Side-chain substitutions in a nanobody against a halobacterial YbhB/YbcL protein

A tryptophan on a β-strand, with helical valines and a loop phenylalanine nearby, marks the site examined here on a YbhB/YbcL family Raf kinase inhibitor-like protein from Halobacteria. All structures and binding outcomes below are computational estimates, and none has been measured.

Target sequence: MIGLLTSSLDDAEPLTVTSSDFDRGTRLPDWAGFTNENENPELRISGVPDEAESLLVTMIHPEAAEVVDHPWIHWMVWGVSPETAVLPRDGIGDDATEGYNDFLRQGWGGPSPPPEQTETYRFRVYALDIDLDLPPETRRARVASTIGLEGEILAAGELTGQYSAEQGSVFNTVGPRGLRP

Starting nanobody: QVQLVESGGGVVQTGDSLMLSCTVSGHNFRKYALGWFRQTPRKQREFVAAIWYFPAIAIYGNSVKGRFTVSRDNAKNMVYLRMNSLKPEDTAVYFCAVDEDYQGLDFLEENIDYWGQGTQVTVSS

Here is the predicted structure of the unmutated complex.
Amino acid sequence: MIGLLTSSLDDAEPLTVTSSDFDRGTRLPDWAGFTNENENPELRISGVPDEAESLLVTMIHPEAAEVVDHPWIHWMVWGVSPETAVLPRDGIGDDATEGYNDFLRQGWGGPSPPPEQTETYRFRVYALDIDLDLPPETRRARVASTIGLEGEILAAGELTGQYSAEQGSVFNTVGPRGLRP
Amino acid sequence: QVQLVESGGGVVQTGDSLMLSCTVSGHNFRKYALGWFRQTPRKQREFVAAIWYFPAIAIYGNSVKGRFTVSRDNAKNMVYLRMNSLKPEDTAVYFCAVDEDYQGLDFLEENIDYWGQGTQVTVSS
């Protein structure tokens, strides 16, 4: 089930994900990085099937599994209205839920690649035939299994971007206990 | 199976700088969360700093933020703590610590798998 959110999208019906903040396959803005402003870019979504009841939006780094034995989920947003054409920079619009990412923070946890490395980050949008009415503390495995057991992915799309260590400060301080108030 | 050896402790004056080192023996150094705790007599261990290779993040305890810097050398399997602007309150035994299978970026004492033996730092007024 966890692989549902991190596996290939080759079998899914396509939908389109773009951004006004970067072009497919190019550098993400510096401000998206964990050690910078730590803000999600704007996403533009089209091609959602009429049957869709909700969208699931993620940002993932699957190649993290080569280091930490699992893909890294940077962002998980569910309950997004299927009519949503634009998710704003540093926001999710109304009525959606931002879940906990693998930094154990609610919402967006931006790129922070190791020194001298450039990594690829994948924004994914899933059109679902159910609405995910789950609490924000719901973990990625439960989100994936809820989709697999109770619903169906009607369409999916992916936008990729790159982020390099030079875009953020190497090993910047983020405060005591870093990731929590 | 993972051994940690601290070095660099000693006696210094208020306002001085000192760098602690920790050599980590183990085949998965890059996968470890690495960090430092300290302990004074009559107190529980206090979190000082931690660092991850992936994601590349460092975090600090409130009492040391802005004065201490944690870093790692993955080629040498070493983690460091540079301590600037030392105060008498920083006097403690400093322990290197490893969380081998971290799930988040919290670096909590209860999740630490391996500890070093400690190195004494004494800051004179």
């Amino acid at each position: 089930m966890i692989g549902l959110l991190t596996s290939s999208l080759d079998d899914a019906e396509p939908l389109t994900v773009t951004s006004s903040d970067f072009d497919r396959g190019t550098r993400l803005p510096d401000w998206a990085g964990f050690t910078n402003e730590n803000e999600n870019p704007e996403l533009r979504i089209s091609g959602v099937p009429d049957e869709a009841e909700s969208l699931l939006v993620t940002m993932i780094h699957p190649e993290a599994a080569e280091v930490v034995d699992h893909p890294w989920i940077h962002w998980m947003v569910w309950g997004v209205s299927p009519e949503t054409a634009v998710l704003p920079r540093d926001g999710i619009g109304d009525d959606a839920t931002e879940g906990y990412n693998d930094f154990l923070r609610q919402g967006w946890g931006g790129p922070s690649p190791p020194p001298e490395q450039t990594e690829t980050y994948r924004f994914r949008v899933y059109a679902l035939d159910i609405d995910l009415d789950l609490p924000p503390e719901t973990r990625r495995a439960r989100v994936a299994s809820t989709i697999g057991l109770e619903g169906e992915i009607l369409a999916a799309g992916e936008l990729t971007g790159q982020y390099s260590a030079e875009q953020g400060s190497v090993f910047n301080t983020v405060g005591p206990r870093g990731l929590r108030p | 199976q993972v051994q940690l050896v601290e070095s660099g402790g000693g006696v210094v004056q208020t306002g001085d700088s000192l760098m602690l080192s920790c050599t980590v023996s183990g085949h998965n150094f890059r996968k470890y969360a690495l960090g430092w705790f300290r302990q004074t007599p009559r107190k529980q261990r206090e979190f000082v700093a931690a660092i991850w290779y992936f994601p590349a993040i460092a975090i600090y305890g409130n009492s040391v933020k802005g004065r201490f810097t944690v870093s790692r050398d993955n080629a040498k399997n070493m983690v460091y703590l540079r301590m600037n602007s030392l105060k008498p309150e920083d006097t403690a035994v400093y322990f290197c610590a490893v969380d081998e299978d971290y799930q988040g970026l919290d670096f909590l004492e209860e999740n630490i798998d391996y500890w070093g033996q400690g190195t004494q730092v004494t800051v004179s007024s």

Numbering is sequential along each chain. Substitutions are always in the nanobody, whose CDR2 initially lies against the target's Trp72, with CDR1 and CDR3 contributing further contacts. Each variant is made from the working design, the best so far, and compared with it.

1. Leu105Tyr alters a CDR3 leucine that packs against target Phe103 and Leu179. Judged against the starting design, it confers diminished predicted binding. The variant has no reliable pose, so one can only infer that the larger, hydroxyl-bearing ring fits this nonpolar patch poorly. Leucine stays.

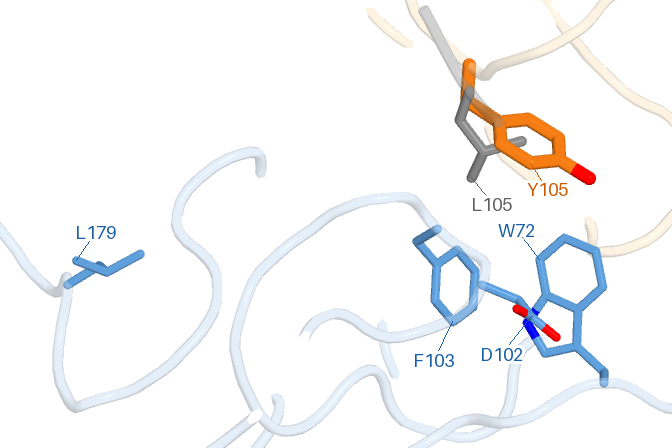
Leu105Tyr near target Phe103 and Leu179, with the old side chain gray, the new one orange and target residues blue, as in all close-ups. Throughout, dashed lines are the polar contacts of just the one model drawn; only those that persist from model to model count as bonds in the text.

2. Ala58Ser changes a CDR2 residue that grazes target Asn172, Thr173 and Val174, while Asp106Tyr removes a CDR3 salt bridge to target Arg180. For predicted binding, the pair is beneficial. Ser58 forms a backbone hydrogen bond with target Asn172, and Tyr106 packs along target Leu179, Arg180 and Pro181, hydrogen-bonding to the Leu179 backbone. Either could explain the gain, and both enter the working design.

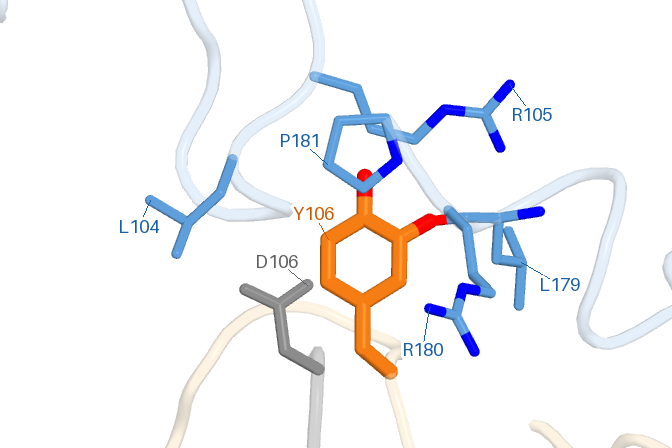
Asp106Tyr beside target Leu179, Arg180 and Pro181.

3. Tyr53Phe and Pro55Arg both fall in CDR2. Tyr53 rests on target Val67, Pro114 and Pro115 and hydrogen-bonds to Gln117; Pro55 lies against target Trp72 and Phe103. Following these substitutions, the nanobody is predicted to bind far more weakly, with no dependable pose. The lost hydroxyl or the long cation placed against aromatic rings could be responsible.

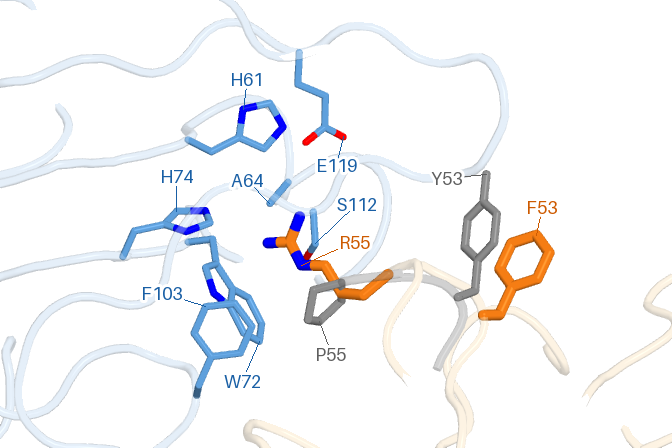
Pro55Arg and Tyr53Phe amid target His61, Trp72, Phe103 and Ser112.

4. Tyr53Thr shortens the same tyrosine, and Leu105Gln replaces a leucine now touching target Phe34, Phe103 and Leu179. Relative to the working design, they confer greatly diminished predicted binding. No convincing complex emerges. Both exchange hydrophobic surface for polar groups, plausibly weakening the packing in two places.

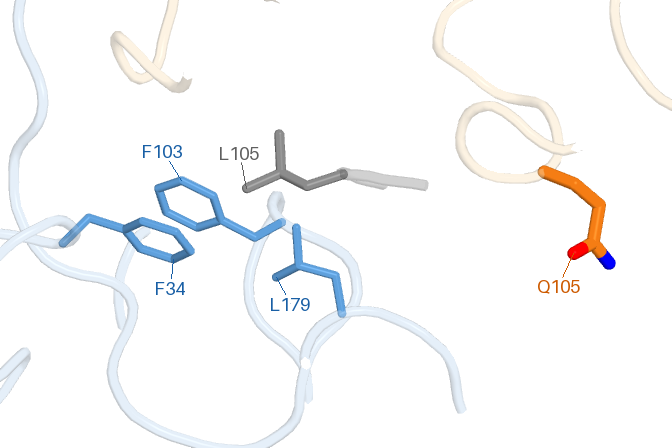
Leu105Gln, laid onto the earlier design's pose, with target Phe34, Phe103 and Leu179.

5. Ile57Ser changes the CDR2 residue against target Phe34, and Tyr102Glu the CDR3 ring against target Trp72 and Leu104. As far as predicted binding goes, the combination is severely detrimental, and the pose is uncertain. A small alcohol and a carboxylate are probably poor partners for these hydrophobic residues, though their effects cannot be separated.

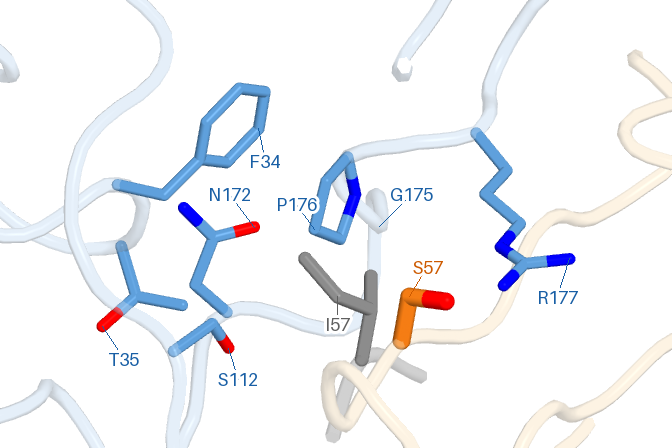
Ile57Ser near target Phe34, Thr35 and Ser112.

6. Phe54Tyr adds a hydroxyl to the CDR2 ring enclosed by target His61, Ala64, Val67, Val68, Trp72 and Pro114. It comes with Gln103Arg, at a CDR3 position that only brushes target Leu104. With both, the nanobody is expected to bind more strongly. Tyr54 preserves the packing and adds a hydrogen bond to target His61, while Arg103 remains peripheral and Tyr106 loses its packing on target Arg180. The hydrogen bond is the likelier cause, although no variant isolates it. Both substitutions are carried forward.

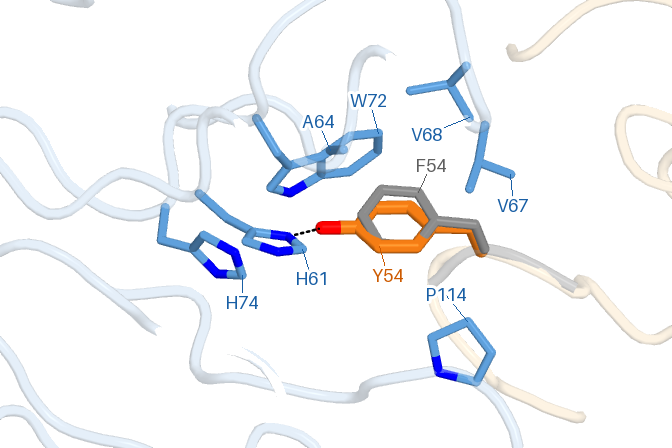
Phe54Tyr among target His61, Ala64, Val67, Val68, Trp72 and Pro114.

7. Tyr54Asp replaces that ring, and Ala56Val enlarges a CDR2 residue whose backbone hydrogen-bonds to target Ser112. Compared with the working design, the pair confers much poorer predicted binding, without a trustworthy pose. Aspartate would bring charge into a largely nonpolar pocket, and branched valine may hinder the close approach of the backbones.

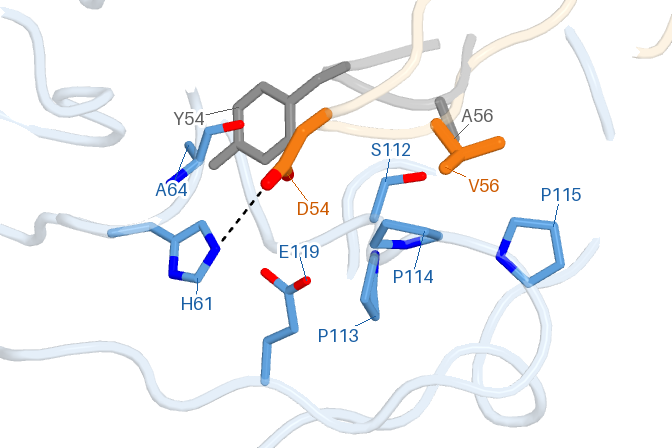
Tyr54Asp and Ala56Val near target His61, Ala64, Ser112 and Pro114.

8. Ala33Lys changes a CDR1 residue with no consistent target contact, and Pro55Asn changes the proline against target Trp72 and Phe103. Their predicted effect on binding is strongly detrimental, and no pose can be assigned reliably. Asparagine may suit the aromatic surface poorly, but the lysine could also disturb the neighbouring loops.

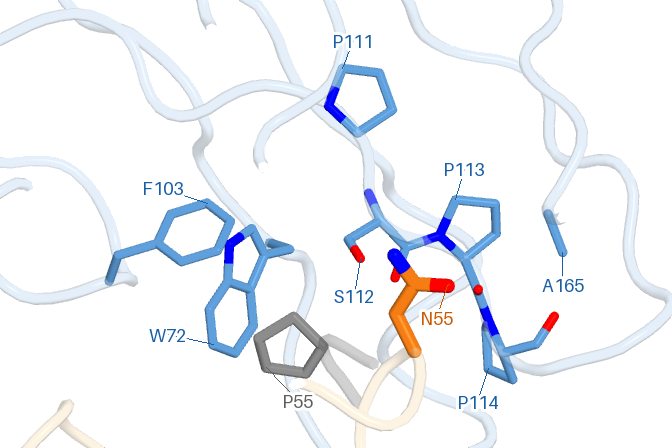
Pro55Asn, laid onto the earlier design's pose, with target Trp72, Phe103 and Ser112.

9. Pro55Gly, made alone, removes the ring that meets target Trp72 and Phe103. The nanobody is then predicted to bind far more weakly and has no well-defined pose. This isolates the importance of the proline, which probably both fills the space beside the aromatic rings and restrains CDR2. Glycine does neither.

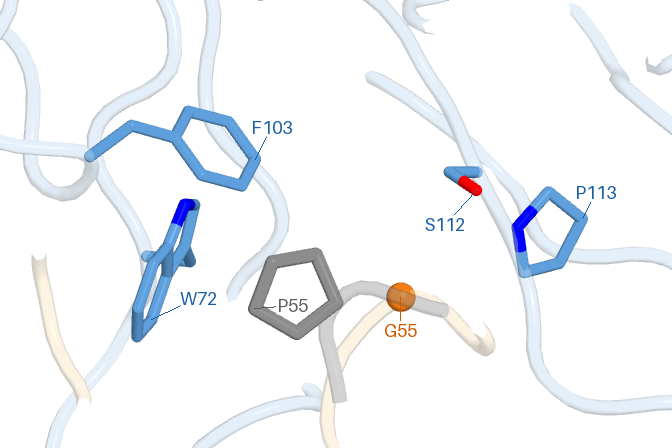
Pro55Gly beside target Trp72 and Phe103.

10. Pro55Tyr places an aromatic ring at the same site, while Gly104Ile adds a side chain where CDR3 skims target Phe103 and Leu104. Judged against the working design, they confer sharply diminished predicted binding. The placement of the nanobody is unresolved; added bulk or altered backbone preferences at either position could be the cause.

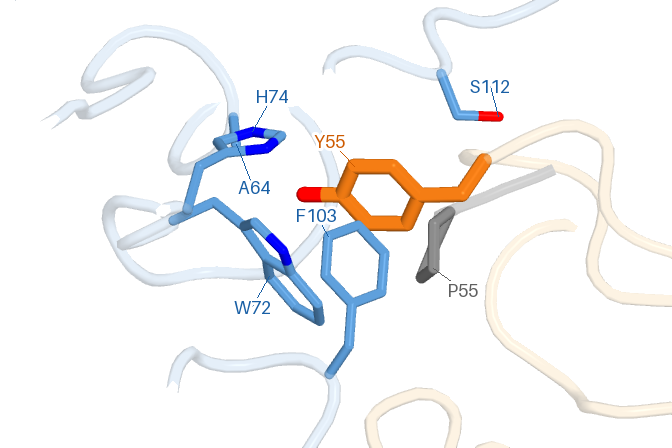
Pro55Tyr near target Trp72, His74 and Phe103.

11. Tyr54Val replaces the ring bonded to target His61, and Ile57Thr the side chain packed on target Phe34. For modelled binding, the pair is highly detrimental. Val54 still touches target Val67, Val68 and Trp72 but loses His61, Ala64 and Pro114. Thr57 leaves target Phe34 and merely grazes Ser112. Both appear too small to reach their former partners.

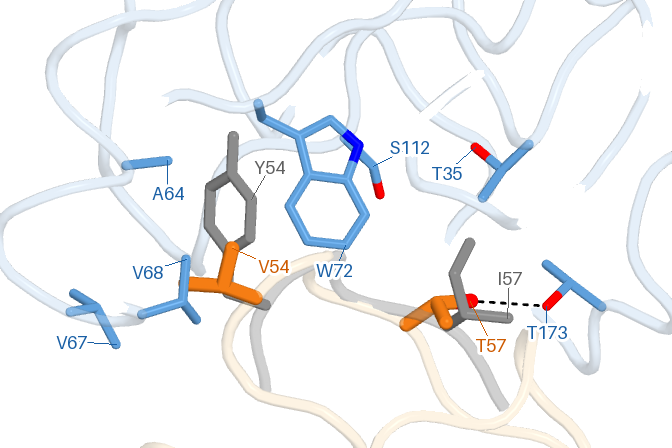
Tyr54Val and Ile57Thr with target Val67, Val68, Trp72 and Ser112.

12. Lys31Arg alters the CDR1 residue that forms a salt bridge with target Asp69, and Pro55Val the proline beside target Trp72 and Phe103. Following these substitutions, expected binding is much weaker, with no credible pose. Arginine preserves the charge, so suspicion falls on valine, which is nonpolar but lacks proline's backbone constraint.

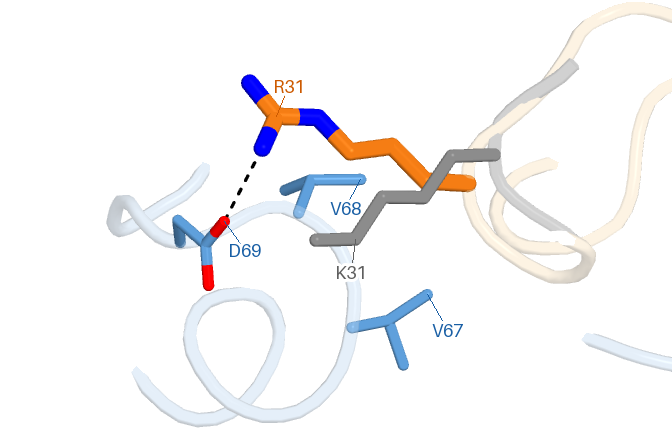
Lys31Arg near target Val67, Val68 and Asp69.

13. Pro55Lys again changes the contact with target Trp72 and Phe103, and Leu105Phe enlarges a residue now packed on target Phe34. Against the working design, they confer markedly diminished predicted binding, and the pose is indeterminate. Losing the proline may suffice, although phenylalanine could also fit poorly, as tyrosine apparently does at position 105.

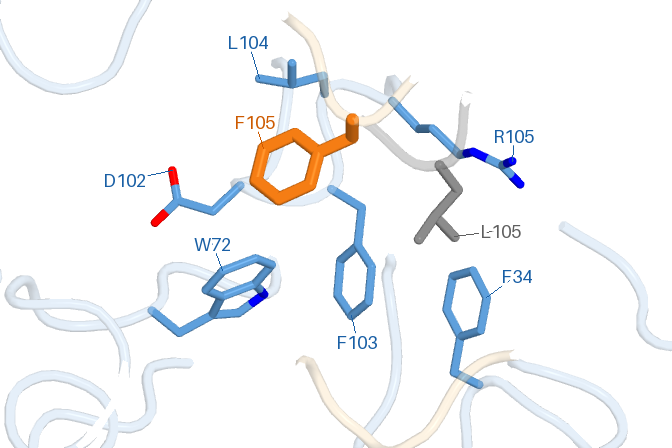
Leu105Phe, laid onto the earlier design's pose, with target Phe34, Trp72 and Phe103.

14. Gly104Ser is a single substitution at the glycine lightly touching target Phe103 and Leu104. For predicted binding, it is severely detrimental. Ser104 gains a backbone hydrogen bond with target Arg105, and some packing appears elsewhere, including Tyr102 against target Val68. However, Tyr102 loses its packing on target Phe103 and Leu104 and its hydrogen bond to the Phe103 backbone. Glycine probably permits the CDR3 conformation that positions this tyrosine.

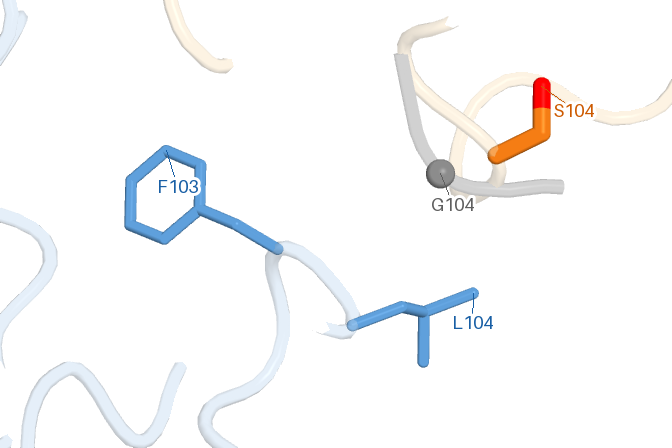
Gly104Ser beside target Phe103 and Leu104.

15. Tyr106Glu replaces a CDR3 tyrosine that by now has no persistent target contact. With it, the nanobody is predicted to bind more strongly. Glu106 only brushes target Arg177 and Gly178, so the contacts do not explain the gain, although a negative charge may suit the nearby arginines. Glu106 joins the working design.

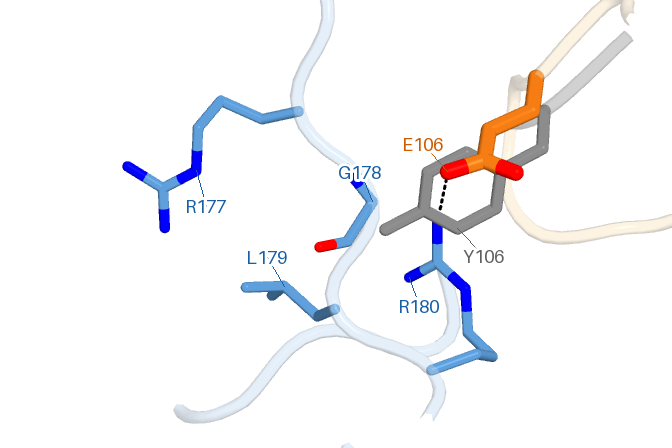
Tyr106Glu near target Arg177, Gly178 and Arg180.

16. Tyr54Asn replaces the ring held between target His61, Ala64, Val68, Trp72 and Pro114, and Leu105Gln the leucine on target Phe34. Judged against the working design, they confer diminished predicted binding. The pose shifts: Asn54 retains only target Pro114 and hydrogen-bonds to Glu119, while Gln105 moves to target Phe103 and Arg105. Tyr53 gains a hydrogen bond to target Gln117, but Tyr102 loses target Phe103. The new contacts seemingly fail to repay the lost hydrophobic packing.

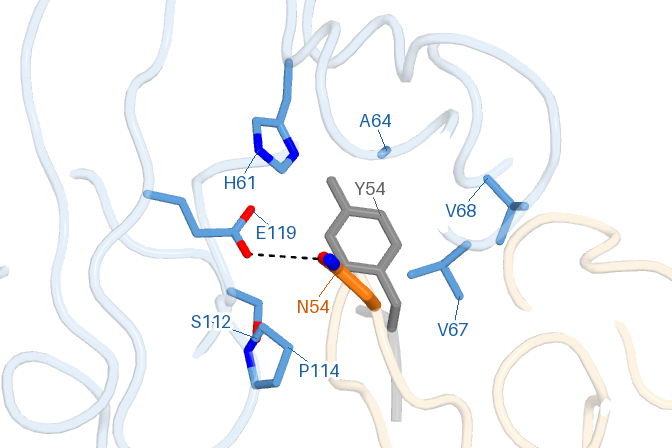
Tyr54Asn with target His61, Ala64, Pro114 and Glu119.

The best design overall is variant 15, which differs from the start by Phe54Tyr, Ala58Ser, Gln103Arg and Asp106Glu. It is predicted to bind far better than the starting nanobody, and its interface is modelled with confidence.

Final nanobody: QVQLVESGGGVVQTGDSLMLSCTVSGHNFRKYALGWFRQTPRKQREFVAAIWYYPAISIYGNSVKGRFTVSRDNAKNMVYLRMNSLKPEDTAVYFCAVDEDYRGLEFLEENIDYWGQGTQVTVSS

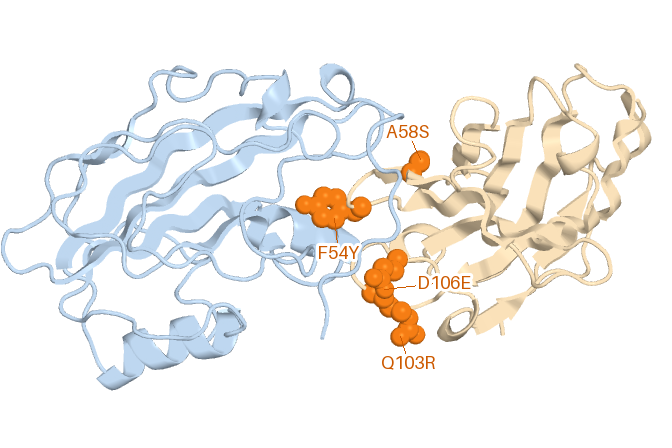
The final complex, with the target pale blue, the nanobody pale orange and the side chains that differ from the start as orange spheres.

The predictions favor a binder whose CDR2 closely fits the surface around target Trp72. Position 54 suits an aromatic ring, apparently best a tyrosine that reaches target His61, and position 55 calls for proline against target Trp72 and Phe103. Tyr53 covers target Val67, Pro114 and Pro115, while the Ala56 backbone bonds to target Ser112. Around this core, the favored design has aliphatic Ile57 and Leu105 on target Phe34, Lys31 paired with target Asp69, and Tyr102 on target Trp72, Phe103 and Leu104, probably positioned by Gly104. The peripheral position 106 favors glutamate over tyrosine. The predictions argue against replacing Pro55 or Gly104 and against an aromatic ring at 105. On the less direct evidence of paired substitutions, they also disfavor making the hydrophobic contact residues smaller or charged, even where a new hydrogen bond appears in exchange.